Interviewer: What chemical problem does this site pose?

Designer: The target, the RovC-like DNA binding domain-containing protein from Rhodospirillales, presents greasy side chains on helices and strands, mixed with charges and exposed backbone. A binder has to cover the former without stranding the latter. All structures and effects here come from computation, not measurement.

Interviewer: The target sequence is MDDLFDLEAVRTLASVVKEPDGAEHLMLSDGFRHLQLRVTDGTLLDGPVRLRCTLTGLLEIDRKVPSLRRLCMCCRLRRMPRSPYPPEPQAWRWIDKLRAVDAVGSGASQRDIAVALFGQRRVGAEWSRGSDCLRLRVQRLIREGRRMVRGGYRDLLA

The starting binder, a 64-residue miniprotein, is MSAKFLLIFIAILLVHKNGGTVEIVEEDGEEYLILRVEKDGKEKELKINPNSDISKLMDFIESL

Structure prediction before any mutation:
Amino acid sequence: MDDLFDLEAVRTLASVVKEPDGAEHLMLSDGFRHLQLRVTDGTLLDGPVRLRCTLTGLLEIDRKVPSLRRLCMCCRLRRMPRSPYPPEPQAWRWIDKLRAVDAVGSGASQRDIAVALFGQRRVGAEWSRGSDCLRLRVQRLIREGRRMVRGGYRDLLA
Amino acid sequence: MSAKFLLIFIAILLVHKNGGTVEIVEEDGEEYLILRVEKDGKEKELKINPNSDISKLMDFIESL
Repeated sequence: MDDLFDLEAVRTLASVVKEPDGAEHLMLSDGFRHLQLRVTDGTLLDGPVRLRCTLTGLLEIDRKVPSLRRLCMCCRLRRMPRSPYPPEPQAWRWIDKLRAVDAVGSGASQRDIAVALFGQRRVGAEWSRGSDCLRLRVQRLIREGRRMVRGGYRDLLA
Repeated sequence: MSAKFLLIFIAILLVHKNGGTVEIVEEDGEEYLILRVEKDGKEKELKINPNSDISKLMDFIESL
């Protein structure tokens, strides 16, 4: 019993998001402290489970062991532990980049993306003229957003 | 990781920072995510699933 993770025991702290591929992302938060884990096999949603954690390589171990320790403490204490946490990610800086990448994947043109982000009037005036035109700004947003999706998100969710 | 899932994680983070809740519900065999925040005495709620258009998600985030 004490060796099982029970989502209901920490429900007030917990959010679970399921990817299309079936992986689940657990976030535990009290509004000030946060902990995020990705569960690649099984489900947290069907009652208590015995967690198996696989860590490969010293870099992953160094990054994940503190989070796993906080998870165990959170389950025991039923509150977020007070130990040091990574700096709060500045998530608002990534929103436009991620919107741009999602829009490209849905078939939007770069001009459509610029209209959504900057407004039609600005795009009409500034789309392709100059070294800092909106077309180039949209291209930078897409490039940076793709970097985030491919692995940079680890800096955001560490 | 997809851009949509990262935006959903950001939304969950912002909901928690604003004292809100995130809930998973099943309706008619489909799973939905319900985001709730109470601000200035008004409840704001968004019900989405992973296949939903993100425009409503973005409107919700911007209202926070």

Do F9R, L14S and H16R weaken their interaction?

Designer: Yes, it is predicted to weaken. All three lie in the binder's first helix, where Phe9 rests against target His25, His16 hydrogen-bonds to target Ser15, and Leu14 has no regular partner. The mutant has no reliable placement, so contacts cannot assign blame. We keep the start as the working design.

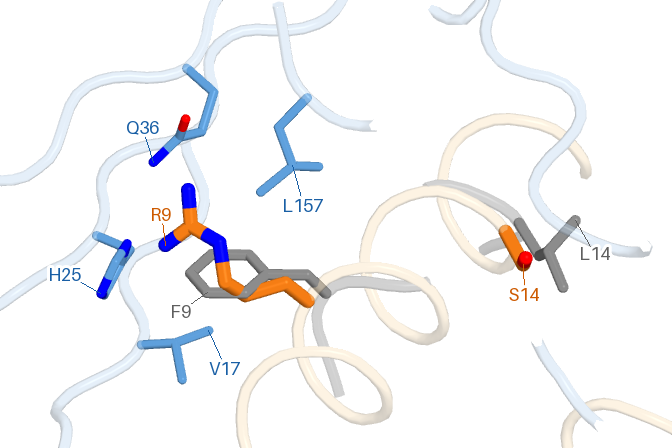
F9R and L14S overlaid on the earlier pose near target Val17, His25, Gln36 and Leu157, with old side chains gray, new ones orange and target residues blue. Here and below, any dashes link polar atoms that lie close in one sampled model; the description keeps to bonds found in a majority of the models.

Interviewer: Suppose someone swaps in L13I, K17R and I24Q. Is that an upgrade?

Designer: Yes, a predicted upgrade, and it becomes the working design. In the first helix, Ile13 settles against target Met27, His34 and Leu156, where leucine only grazed the surface. Arg17 keeps lysine's salt bridge to target Glu88, while its broader tip reaches Phe32 and hydrogen-bonds to the Gly31 backbone. On the binder's first strand, Gln24 retains contact with target Val16 and Leu45 and adds a bond to the Val16 backbone. Any of these could contribute.

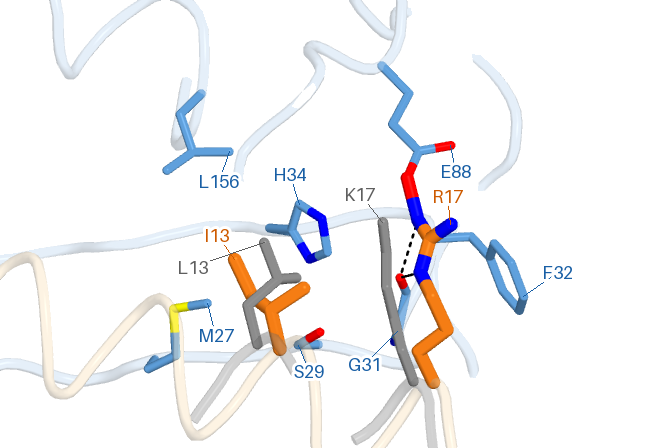
L13I and K17R beside target Met27, Gly31, Phe32, His34, Glu88 and Leu156.

Interviewer: Assess whether L6E with I13L damages binding.

Designer: It doesn't; predicted binding is stable, though the binder shifts. Leu6, in the first helix, lies among target Leu98, Met148, Val149 and Tyr153, whereas glutamate merely brushes Ala91. Leu13 keeps target Met27 and His34, and binder His16 gains hydrogen bonds to target Ser29. The rearrangement may offset the lost hydrophobic contact. The working design stays.

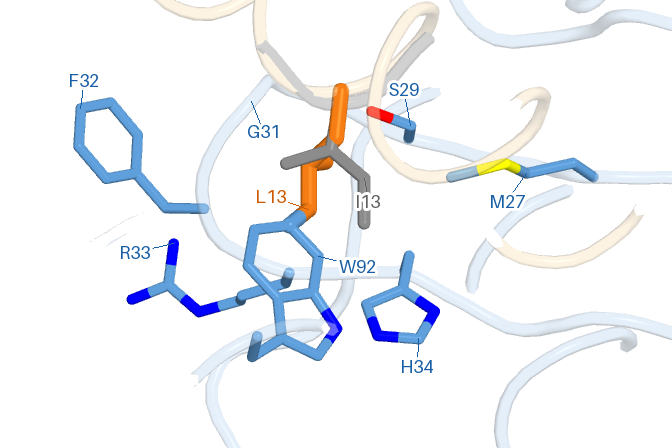
I13L, with the old binder overlaid on the new pose, near target Met27, Gly31, His34 and Trp92.

Interviewer: Does M1L with H16L give the target a stronger partner?

Designer: No, a much weaker one is predicted, and we discard it. The binder's terminal Met1 lies against target His25 and Tyr153, and His16 against Ser29 and Asp30. Leucine is a poor chemical match for that polar pair, but the mutant has no dependable pose to test the idea.

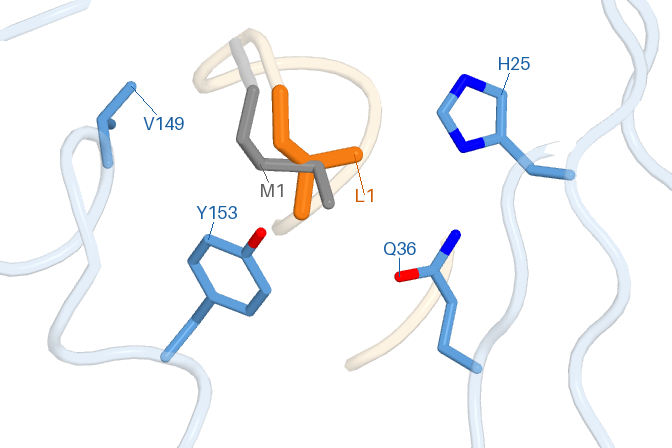
M1L near target His25, Gln36, Val149 and Tyr153.

Interviewer: Do M1V, I8A and I12Y weaken the interaction?

Designer: Yes, severely in the prediction, so none is kept. Valine shortens the binder's first side chain, alanine trims Ile8, which only skims target Val17, and tyrosine adds bulk where Ile12 meets target Met27. The mutant's position is too uncertain to say which matters.

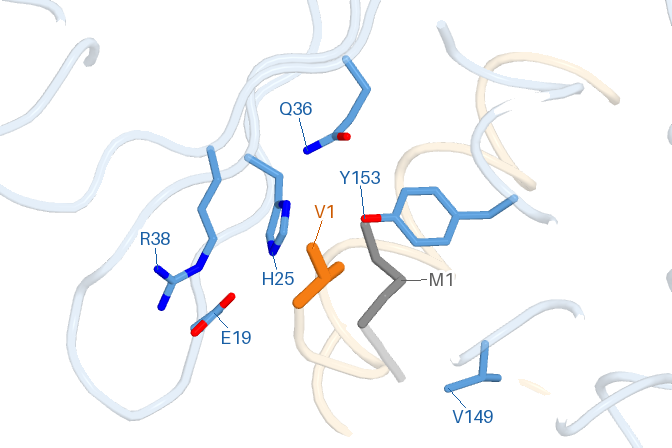
M1V overlaid on the earlier pose near target His25, Val149 and Tyr153.

Interviewer: Would swapping in F9L and I13T be an upgrade?

Designer: No, a predicted downgrade, which we drop. Binder Phe9 now spans target Val17, His25, Gln36 and Leu157, and Ile13 sits one turn along. Both replacements offer less hydrophobic surface, a plausible cost, although no trustworthy pose confirms it.

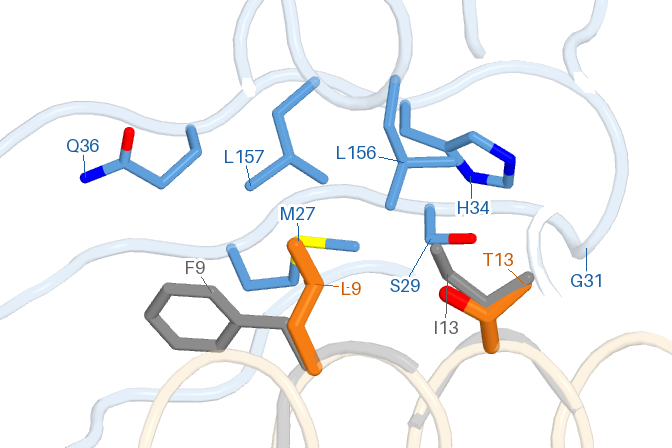
F9L and I13T overlaid on the earlier pose near target Met27, His34, Gln36, Leu156 and Leu157.

Interviewer: Assess whether A3V with E26R damages binding.

Designer: It doesn't; predicted binding improves greatly, and both join the working design. Early in the first helix, Val3 brings more hydrocarbon to target Leu98 and Val101, giving up alanine's contact with Asp102. On the first strand, Glu26 has no steady partner, but Arg26 forms a salt bridge with target Asp46 and bonds to the Leu45 backbone. Reversing the charge beside an acid makes sense, though the two effects cannot be separated.

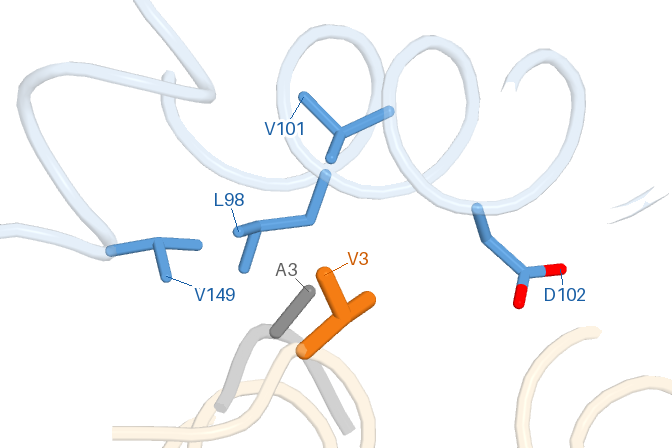
A3V beside target Leu98, Val101, Asp102 and Val149.

Interviewer: Does M1Q with R17I make a stronger partner?

Designer: No, the computed partner is far weaker, and we pass it over. Gln1 loses all of methionine's steady contacts. Ile17 still touches target Gly31, but its hydrocarbon cannot replace arginine's salt bridge to Glu88 or its bonds to the Gly31 and Glu88 backbones. Both ends of the helix lose their hold together.

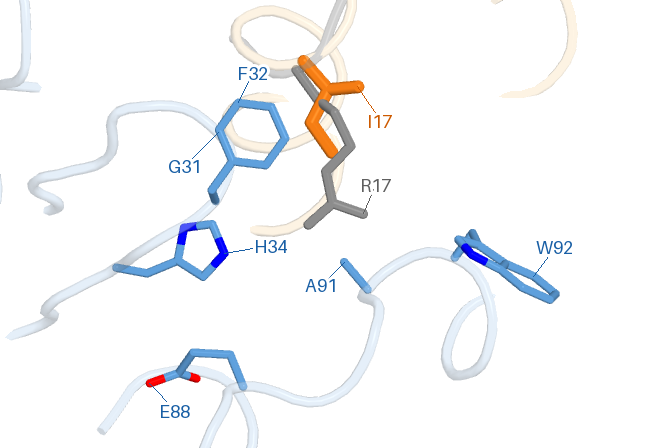
R17I near target Gly31, Phe32 and Glu88.

Interviewer: Do L6V and R17N weaken the interaction?

Designer: Yes, the predicted loss is large, so the working design stands. Val6 keeps target Leu98 and Tyr153 but no longer reaches Val149. Asn17 preserves the bond to the target's Gly31 backbone yet loses Phe32 and Glu88. That suggests length and charge matter at 17, although the shorter residue at 6 may share the blame.

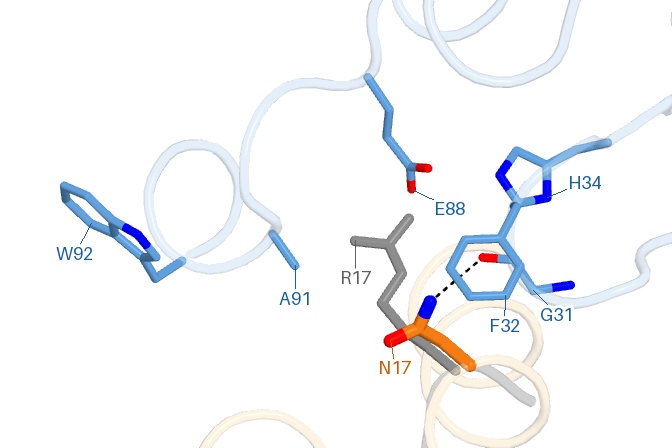
R17N near target Gly31, Phe32 and Glu88.

Interviewer: Suppose we swap in H16K and P50S. Is that an upgrade?

Designer: Yes, a predicted upgrade, and both carry forward. His16 simply leans on target Ser29 and Asp30, whereas flexible Lys16 hydrogen-bonds to the backbones of Thr12, Leu13 and Ser29. Its ammonium group suits backbone carbonyls. In a binder loop, Pro50 hardly meets the target, while Ser50 bonds to the target's Lys18 backbone. Either gain could matter.

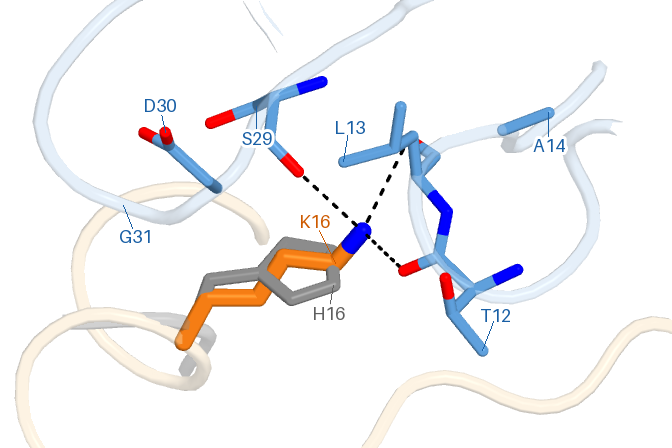
H16K beside target Thr12, Leu13, Ser29 and Asp30.

Interviewer: Assess whether L6F with I12N damages binding.

Designer: It does; predicted binding suffers, and we keep neither. Phe6 retains target Tyr153 but trades Leu98 and Val149 for Pro89, Leu156 and Leu157. Asn12 bonds to target Ser15 instead of covering Met27, which binder Ile13 also loses. The helix seems to sit less well.

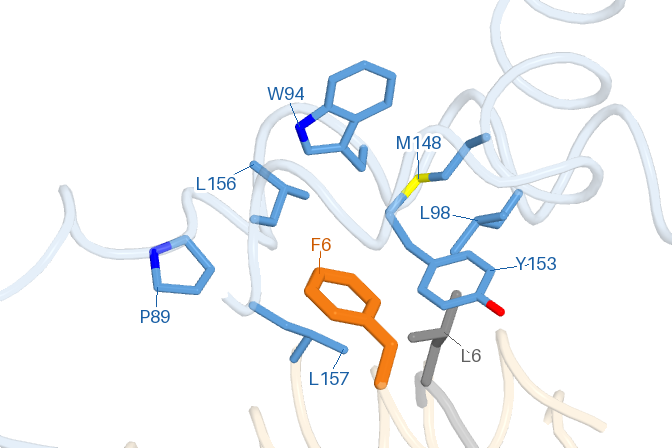
L6F among target Pro89, Leu98, Tyr153, Leu156 and Leu157.

Interviewer: Do F5W, L6I and E62F give the target a stronger partner?

Designer: No, a far weaker one is expected, so we leave them out. In the first helix, Trp5 touches target Val17, Glu19 and His25 just as phenylalanine does, and Ile6 keeps leucine's partners, so their contacts explain little. In the second helix, Phe62 exchanges a salt bridge with target Arg99 for contact with Ile95. That is the most visible loss, but not a proven cause.

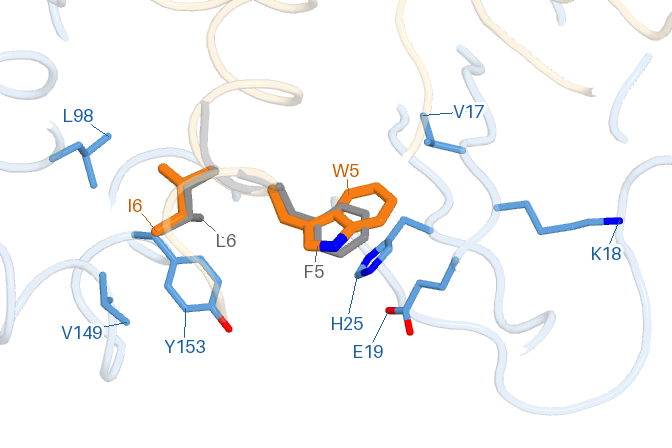
F5W and L6I near target Val17, Glu19, His25, Leu98, Val149 and Tyr153.

Interviewer: Do E31V and K56E weaken the interaction?

Designer: No, the predicted interaction is essentially unaffected. On the binder's second strand, Val31 keeps target Leu45 and lets go of Lys18. Position 56, in the second helix, has no steady partner with either charge. Both look tolerant, and the working design is unchanged.

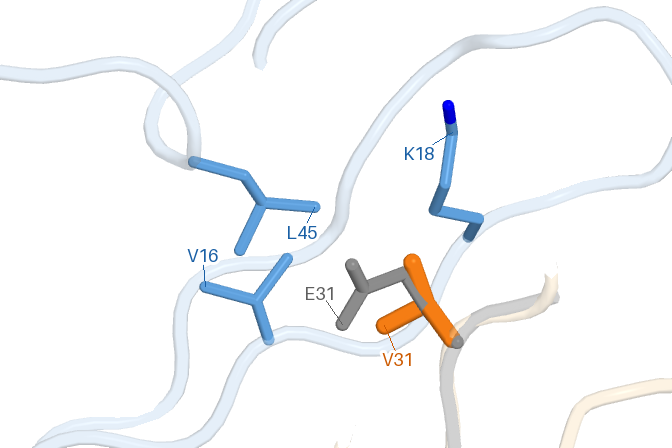
E31V near target Val16, Lys18 and Leu45.

Interviewer: Would swapping in M1R and K16Y be an upgrade?

Designer: No, a steep predicted downgrade, which we reject. Arg1 leaves target His25 and Tyr153 for a salt bridge with Glu19, but also approaches the like-charged Arg38. Tyr16 bonds to the target's Thr12 backbone and loses lysine's bonds to Leu13 and Ser29. The new ion pair apparently cannot cover these costs.

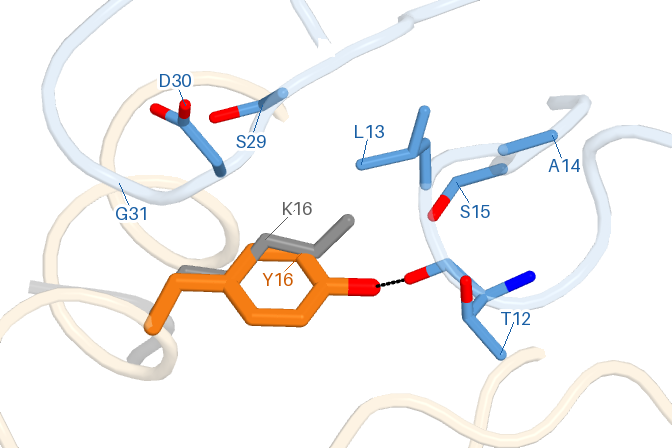
K16Y near target Thr12, Leu13 and Ser29.

Interviewer: Assess whether I12V, Q24N and L33E damage binding.

Designer: They do; predicted binding suffers badly, and none is retained. Val12 still meets target Met27. Asn24, a carbon shorter than glutamine, loses the bond to the target's Val16 backbone and scarcely reaches Leu45. On the second strand, Leu33 touches target Ser15, while Glu33 also bonds to the Val16 backbone, but brings charge against Val16 and Val17. Lost reach and a partly buried acid are both suspects.

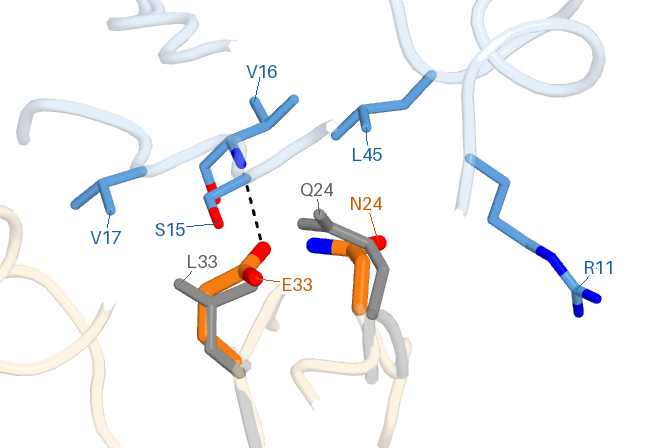
Q24N and L33E near target Ser15, Val16, Val17 and Leu45.

Interviewer: Does I13H with L14W make a stronger partner?

Designer: No, the model gives a much weaker one, and we set it aside. His13 gains hydrogen bonds to target Ser29, Glu88 and the Gly31 backbone but loses Leu156. Trp14 reaches target Ala91, where leucine only grazes Ile95. Meanwhile binder Arg17 loses its bond to the target's Glu88 backbone. The contacts don't readily explain so large a drop; burying a polar ring may be costly.

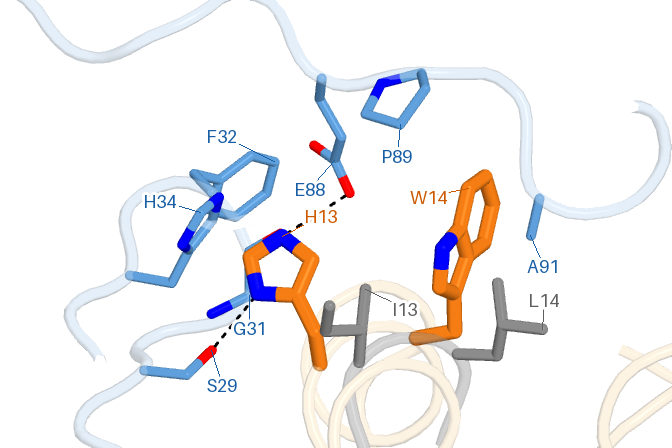
I13H and L14W near target Ser29, Gly31, Glu88 and Ala91.

Interviewer: Do F9R and S50P weaken the interaction?

Designer: Yes, sharply in the prediction, so neither stays. Arg9 hydrogen-bonds to target Gln36 but loses His25 and places charge near Met27 and Leu157. Pro50 touches target Pro20 and forfeits serine's bond to the Lys18 backbone. Every mutant replacing binder Phe9 fares worse, which hints that the ring matters, though each carries other mutations.

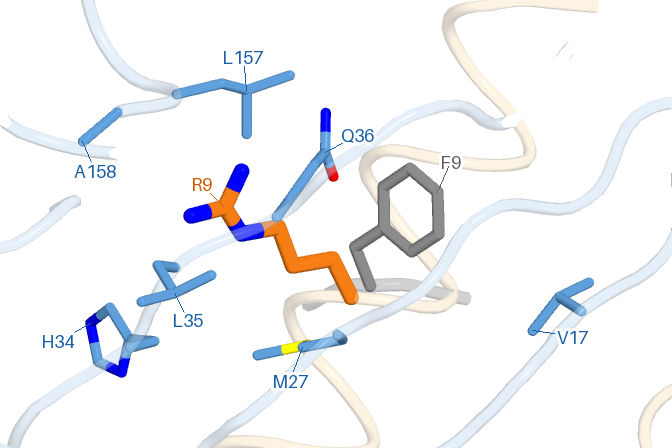
F9R near target Met27, Gln36 and Leu157.

Interviewer: Suppose someone swaps in M1P and E31V. Is that an upgrade?

Designer: No, a large predicted downgrade. Pro1 keeps target Tyr153 but loses His25, and Val31 again loses target Lys18. Since E31V is tolerated alongside K56E, the likelier cause is the short, rigid proline replacing a long, flexible methionine. We keep neither.

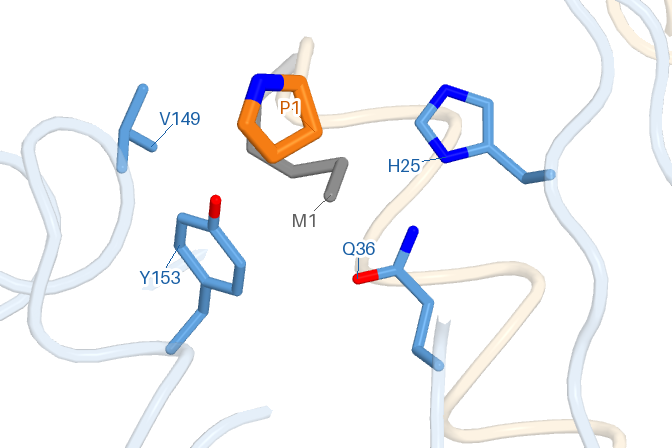
M1P near target His25, Gln36, Val149 and Tyr153.

Interviewer: Which design is best overall?

Designer: The one carrying A3V, L13I, H16K, K17R, I24Q, E26R and P50S. Its modelled interface is confident, and its predicted binding is far better than the start's. Its sequence is MSVKFLLIFIAIILVKRNGGTVEQVREDGEEYLILRVEKDGKEKELKINSNSDISKLMDFIESL

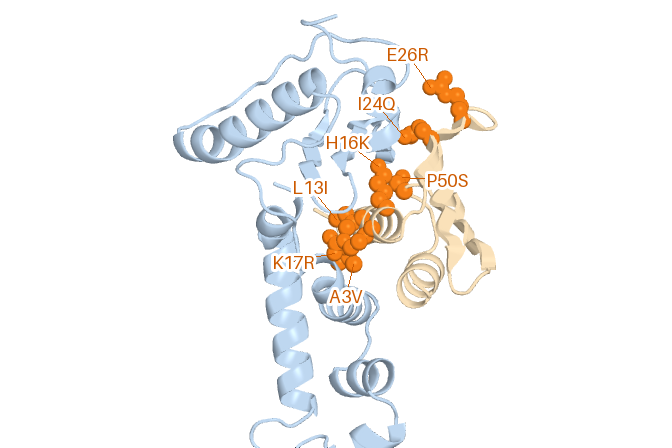
The final complex, with the target pale blue, the binder pale orange and side chains that differ from the start as orange spheres.

Interviewer: What does this target want from a binder?

Designer: The predictions favor a hydrophobic first helix with polar anchors at its end, though mutations always come in groups, so individual roles are inferred. Binder Met1 lies on target His25 and Tyr153, Val3 and Leu6 on the patch around Leu98, and Phe9, Ile12 and Ile13 around Met27. Long, positive side chains suit binder positions 16 and 17, reaching target backbone and, from 17, Glu88. Outside that helix, binder Gln24 and Ser50 bond to target backbone, while Arg26 and Glu62 pair with target Asp46 and Arg99.

The predictions discourage replacing binder Met1 or Phe9, shortening Arg17 or Gln24, and putting polar groups at 12 or 13. Position 6 is less clear, since glutamate is tolerated in a shifted pose, and 31 and 56 seem open to change. Extra hydrogen bonds are favored when the surrounding hydrophobic contact survives.